Student: What is the target, and where is its site?

Tutor: It is a ThuA-like domain-containing protein from the Terrabacteria group, possibly just one domain of it. The site spans aromatic-rich strands, a loop and a helical stretch.

Student: Here is the target: MSTIMKILLISGGNHPFEKTTPILEKLFYENQKKVKVTESAKELESKNFDFDLIVLNTLRQKSYKNDFTNNQQKGLKKLISEGVGLVSIHIAAASCPDWKEMKIITGGGWVTNGKSWHPPIGWFKVKINDKNHPIVEGVTEFWTYDECYCDLDYKDNNHTFISGSVDNKIMPIGWSSKYGKGIVSNISLGHSDTGQNHPMFQKLILNSLNFVYKK

And the starting binder, a 90-residue minibinder: GLSEEEKEEKDEKRKERQRFYALGVFAELVRKLLPKYSEEEVEERAEEIVDEVYDLMEEEEVDTSDSKKYIKALMKFAEEKGKELKEEAQ

Folding the sequences together gives this model.
Amino acid sequence: MSTIMKILLISGGNHPFEKTTPILEKLFYENQKKVKVTESAKELESKNFDFDLIVLNTLRQKSYKNDFTNNQQKGLKKLISEGVGLVSIHIAAASCPDWKEMKIITGGGWVTNGKSWHPPIGWFKVKINDKNHPIVEGVTEFWTYDECYCDLDYKDNNHTFISGSVDNKIMPIGWSSKYGKGIVSNISLGHSDTGQNHPMFQKLILNSLNFVYKK
Amino acid sequence: GLSEEEKEEKDEKRKERQRFYALGVFAELVRKLLPKYSEEEVEERAEEIVDEVYDLMEEEEVDTSDSKKYIKALMKFAEEKGKELKEEAQ
Repeated sequence: MSTIMKILLISGGNHPFEKTTPILEKLFYENQKKVKVTESAKELESKNFDFDLIVLNTLRQKSYKNDFTNNQQKGLKKLISEGVGLVSIHIAAASCPDWKEMKIITGGGWVTNGKSWHPPIGWFKVKINDKNHPIVEGVTEFWTYDECYCDLDYKDNNHTFISGSVDNKIMPIGWSSKYGKGIVSNISLGHSDTGQNHPMFQKLILNSLNFVYKK
Repeated sequence: GLSEEEKEEKDEKRKERQRFYALGVFAELVRKLLPKYSEEEVEERAEEIVDEVYDLMEEEEVDTSDSKKYIKALMKFAEEKGKELKEEAQ
């Protein structure tokens, strides 16, 4: 009997998630994935966690009254370390600014009030760092209209698969990593519906699901 | 201010980026809906569709120098072309 991949898609925050989350939900449904969308994220502390992987299309902040509680942080850490896969999209790794474990789980991300920056939303080229990485299968160098995150915090042990190219600078914006038994993909593209409708973005996301999925 | 040559070069580079984006959109749409097409046939069909969509944008007077308006129109026409391609596949 075949097993259908079950995805917990965590959404919400101070970004246009009302426009991007439906795109992801439709993409997953059309590719035979079972998806549950949540803004409360109560599932992170459930005794009966029944999902194969978590997708973060969210920004969690105390100022927006949607930060993860201590129990949810403990739940996320436990679930990923025990083998639940994680796909972190765009700004998600800036969540929980007072909880430094967040960026350890994702392998890095945006540094609020620090070195990270981006030009205004606009055109930039995405380059492939490692054509043999499973996440970039079927993905070629492409132009996108999006926010190109620059000077992200990321770990030396990350396996970078894509970079942004702005004004002759090449910056890692997508990588895979591990956290305990969990496999993690971070893709710092997809600020809005424009970026998330791009076919190469969607292929990176689908490849990420397969990559982080444990059977 | 920019010289006239610099303005023309900037416009041409924007048009290149826009066309590359559009070709990607329609090539993936063709691959999905016409899975028997070879990669050469996908590329040729995508080129045809991009040209058709650009004609429609001109008819509707879409301001393609505004990237947000360009992309909004492109996504609208991608939905319409998807319906046409589904009929072609039957």

How do they meet?

Tutor: The binder's first and third helices face target W123, W143 and Y145 on the strands, H198 in the loop, and helical T194, N197, P199, M200 and K203. All structures and binding changes here are computed, not measured. Each step mutates the best design so far, the parent.

Student: Binder L29, in helix 1, has no steady target contact. What would you expect from L29A?

Tutor: Expect much weaker binding, with no reliable placement on the target. Contacts don't explain it; perhaps leucine supports the binder's own fold.

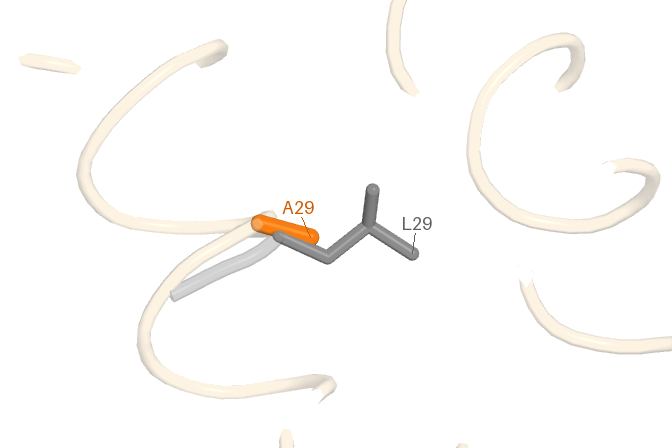
L29A, with no target residue near enough to draw; close-ups show old side chains gray, new ones orange and target residues blue. These views use one predicted model apiece and draw its polar contacts as dashes; the text counts only contacts that most of the models share.

Student: Binder K69, in helix 3, also lacks a steady contact. Would K69E make binding worse or better?

Tutor: Far worse, by prediction. The model cannot settle on a complex, and any effect of reversing this charge is presumably indirect.

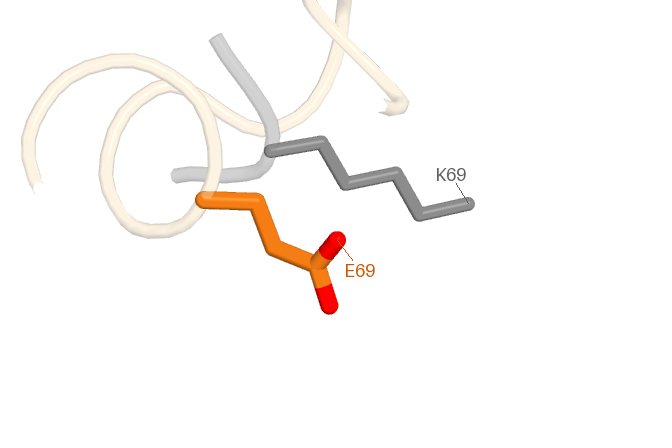
K69E, with no target residue near enough to draw.

Student: Binder Q18, in helix 1, touches target W123. If we make Q18I, do we lose affinity?

Tutor: Yes, predicted affinity falls. The binder sits differently, with I18 against target P199. A branched, nonpolar side chain may suit the original arrangement less well.

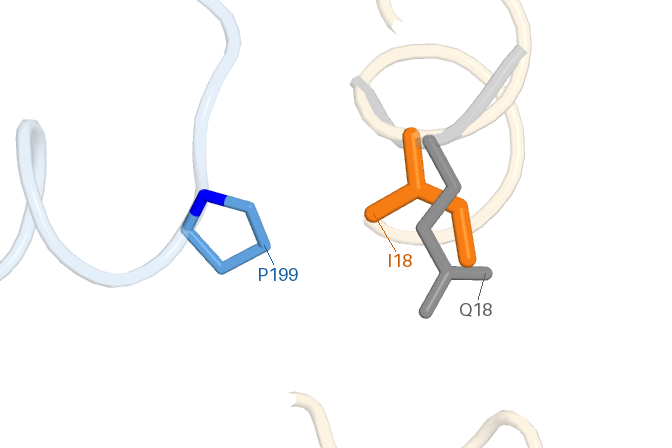
Q18I with target P199, the old binder overlaid on the new pose.

Student: Binder E28, in helix 1, touches target P199 and M200 and forms a salt bridge with K203. Which binds more tightly, E28R or the parent?

Tutor: The parent, by a wide predicted margin; the variant has no dependable pose. Arginine probably replaces attraction to the target's lysine with repulsion.

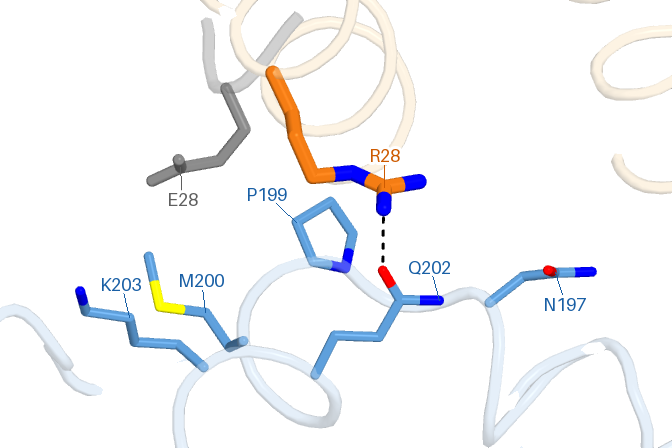
E28R with target N197, P199, M200, Q202 and K203.

Student: Binder S67, in helix 3, hydrogen-bonds to target W123 and lies against it and Y145. What should I expect from S67Y?

Tutor: Expect weaker binding. The binder shifts, and Y67 meets target F142, P199 and M200 instead. The ring is probably too big for serine's spot.

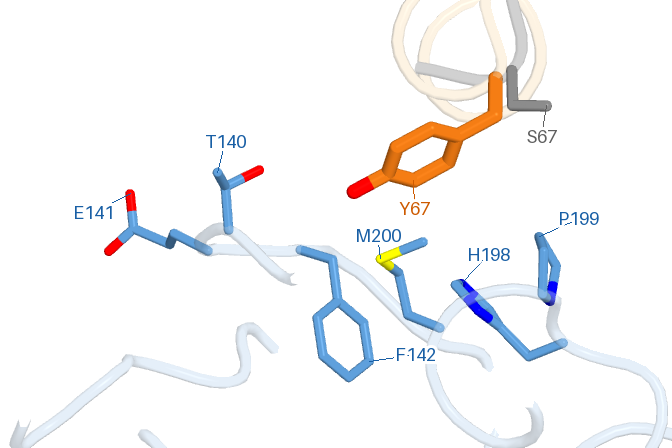
S67Y with target T140, E141, F142, H198, P199 and M200, the old binder overlaid on the new pose.

Student: Binder F20, in helix 1, rests on target W143, and I71, in helix 3, on W123, Y145 and T194. Would F20W/I71H be worse or better?

Tutor: Much worse in the model, with no trustworthy pose. Tryptophan adds bulk and histidine brings polarity to an aromatic patch, but either or both could be responsible.

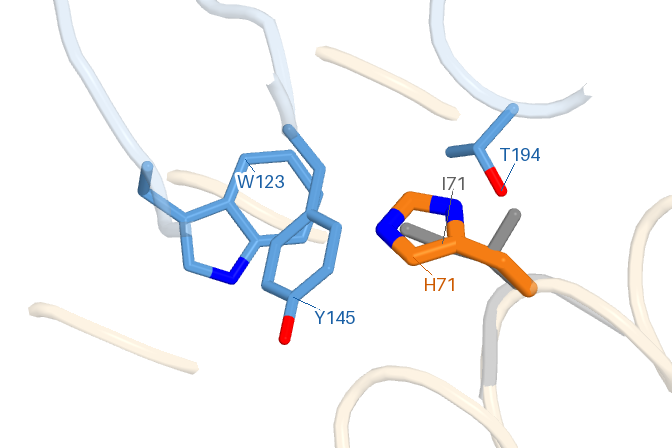
I71H with target W123, Y145 and T194, the variant overlaid on the earlier pose.

Student: Binder R17, in helix 1, lies against target W123 and W143. Does R17K cost affinity?

Tutor: Yes, predicted affinity drops sharply, and placement becomes uncertain. The charge is unchanged, so perhaps lysine's tip suits these rings less well than arginine's flat one.

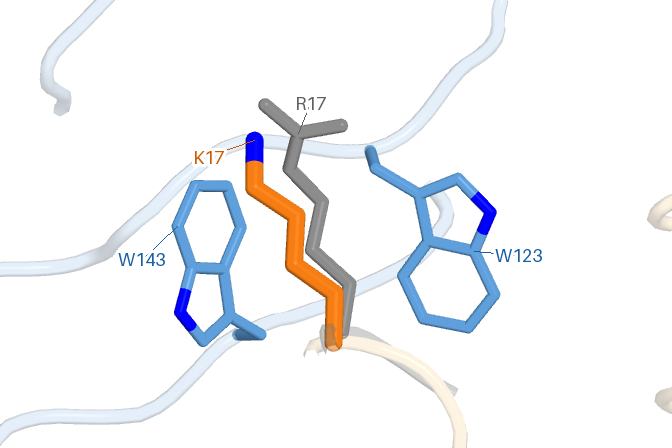
R17K with target W123 and W143, the variant overlaid on the earlier pose.

Student: Binder V25, in helix 1, touches target P199. Which binds more tightly, V25M or the parent?

Tutor: The parent is predicted to, by far. No convincing complex emerges, possibly because methionine is too long for a close fit against proline.

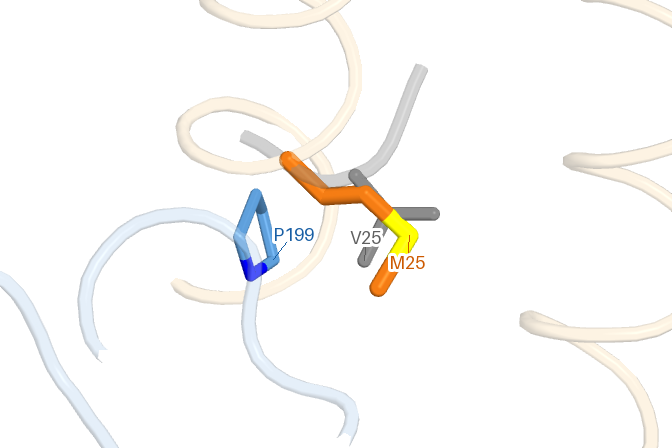
V25M with target P199.

Student: The parent still has R17 against the target's two tryptophans, and its Y70, in helix 3, has no steady contact. What about R17E/Y70F?

Tutor: Expect much stronger binding; this becomes the parent. E17 touches the same tryptophans and F70 still makes no steady contact, so contacts don't explain the gain. The charge reversal could matter, or losing the hydroxyl could settle the fold. Neither mutation can take the credit alone.

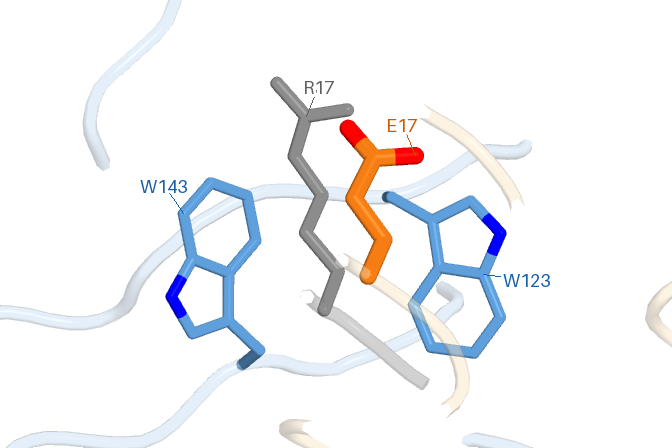
R17E with target W123 and W143.

Student: Binder M75, in helix 3, touches target N197. Is M75I worse or better?

Tutor: Worse, the prediction says. I75 still reaches N197, so the reason is unclear, though flexible methionine may fit this parent more easily.

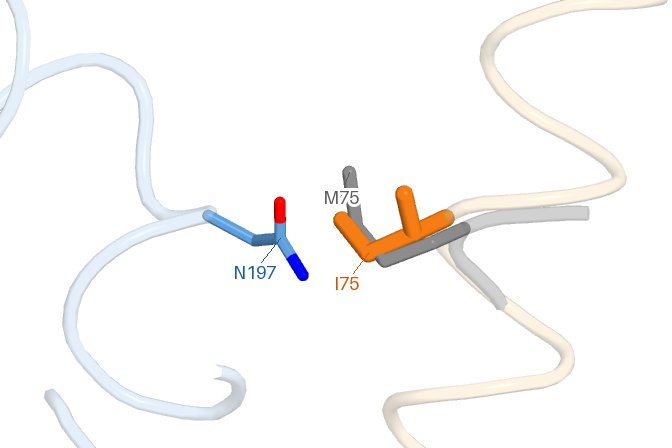
M75I with target N197.

Student: Binder E17 now lies against target W123 and W143. Do we lose affinity with E17A?

Tutor: No, we gain it in the model, and A17 is carried forward. It touches both rings, so a long side chain is unnecessary. Alanine favors helices and probably avoids the cost of burying a charge.

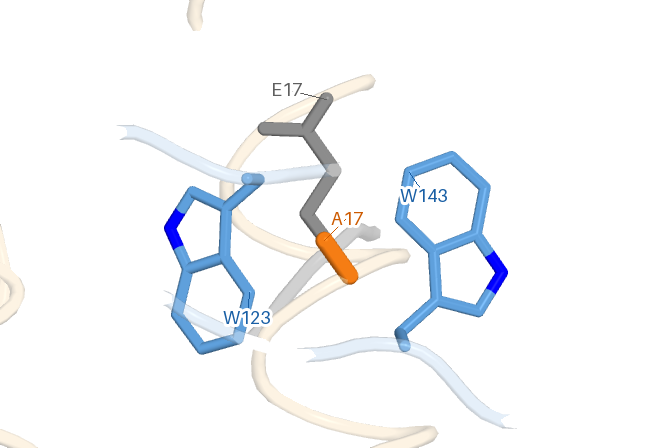
E17A with target W123 and W143.

Student: Binder K68, in helix 3, touches target I121 and Y145 in this parent. Which binds more tightly, K68E or the parent?

Tutor: Neither; their predictions look equivalent, so K68 stays. E68 keeps Y145 and trades I121 for T194. The contact probably depends more on the side chain's carbon stem than on its charge.

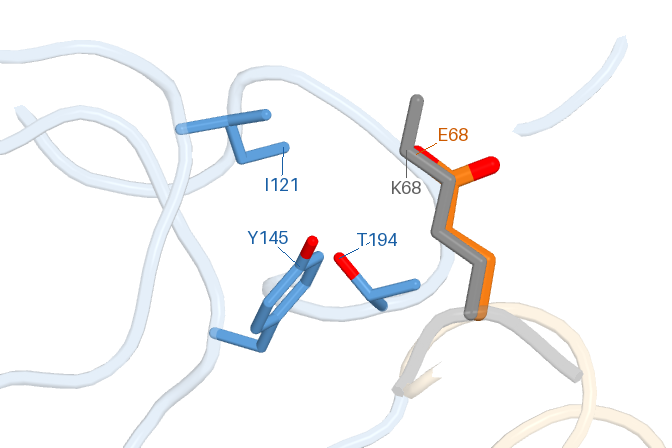
K68E with target I121, Y145 and T194.

Student: Binder G24, in helix 1, only grazes target P199. What would you expect from G24D?

Tutor: Expect stronger binding, making this the new parent. D24 rests against target H198 and hydrogen-bonds to it, while binder Y21 gains a hydrogen bond to that histidine's backbone. Aspartate seems to supply a polar partner that glycine cannot.

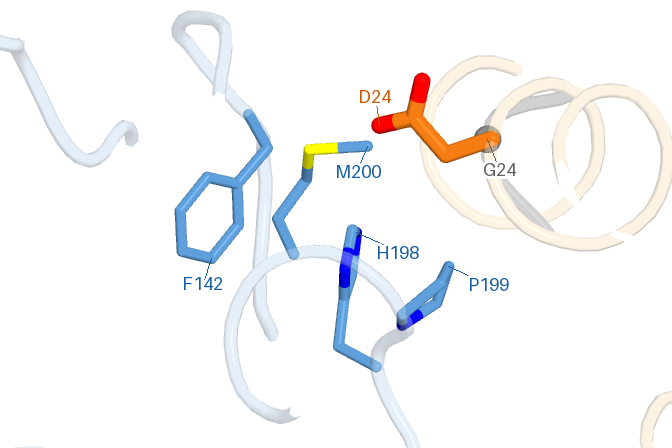
G24D with target F142, H198, P199 and M200.

Student: Binder Y21, in helix 1, touches target W123 and H198 and hydrogen-bonds to the backbone of T194 and H198. Would Y21E be worse or better?

Tutor: Worse, as modelled. E21 still touches W123 and H198, but both backbone bonds go, as does binder D24's bond to H198. Glutamate lacks tyrosine's reach and donor hydroxyl, and may repel the nearby aspartate.

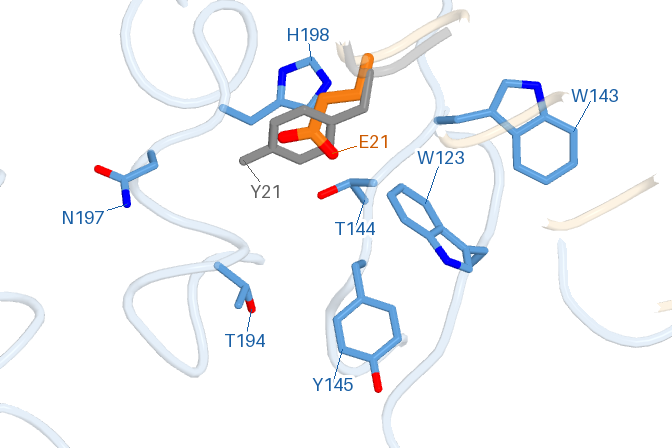
Y21E with target W123, W143, T144, Y145, T194, N197 and H198.

Student: Binder Q18 still touches target W123, and M75 touches N197. If we make Q18E/M75I, do we lose affinity?

Tutor: No, predicted affinity is about the same, and the parent stays. Both contacts persist. M75I alone was unfavorable earlier, so Q18E might offset it, but the parent has changed too, leaving that uncertain.

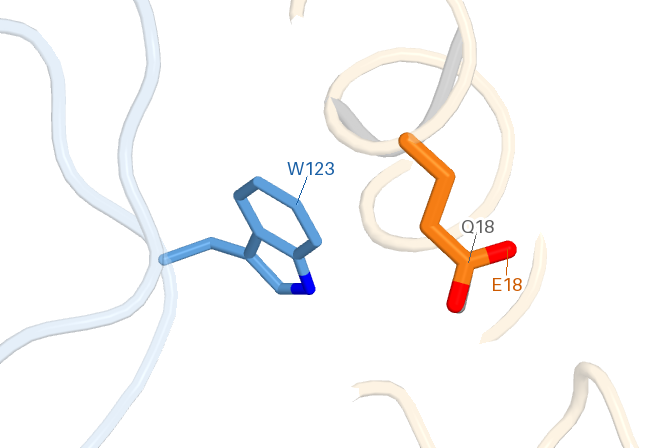
Q18E with target W123.

Student: Which design is best overall?

Tutor: The one carrying R17A/G24D/Y70F: GLSEEEKEEKDEKRKEAQRFYALDVFAELVRKLLPKYSEEEVEERAEEIVDEVYDLMEEEEVDTSDSKKFIKALMKFAEEKGKELKEEAQ

Its modelled interface is confident, and it is predicted to bind far better than the starting design.

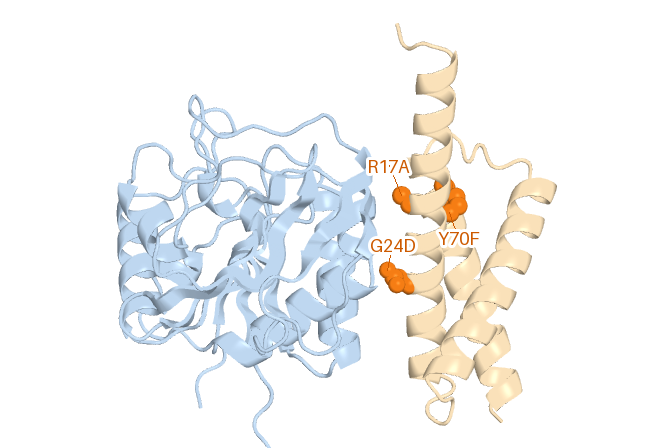
The final complex, target pale blue and binder pale orange, with side chains that differ from the start as orange spheres.

Student: So what does this target want from a binder?

Tutor: The predictions favor compact or nonpolar side chains on the target's aromatic patch. Binder A17 suits W123 and W143, and small S67 hydrogen-bonds to W123. F20 and I71 cover the rings too, though they were only changed together. Beside the patch, the predictions favor hydrogen bonds: binder Y21 to the backbone of target T194 and H198, and D24 to H198 itself. Further along, they favor short V25 against target P199 and acidic E28 opposite K203.

Binder position 68 accepts either charge, and methionine is the safer choice at 75. The predictions argue against extra bulk at 25 or 67, lysine at 17, isoleucine at 18, glutamate at 21 and arginine at 28. They also favor keeping binder L29 and K69, although neither steadily touches the target.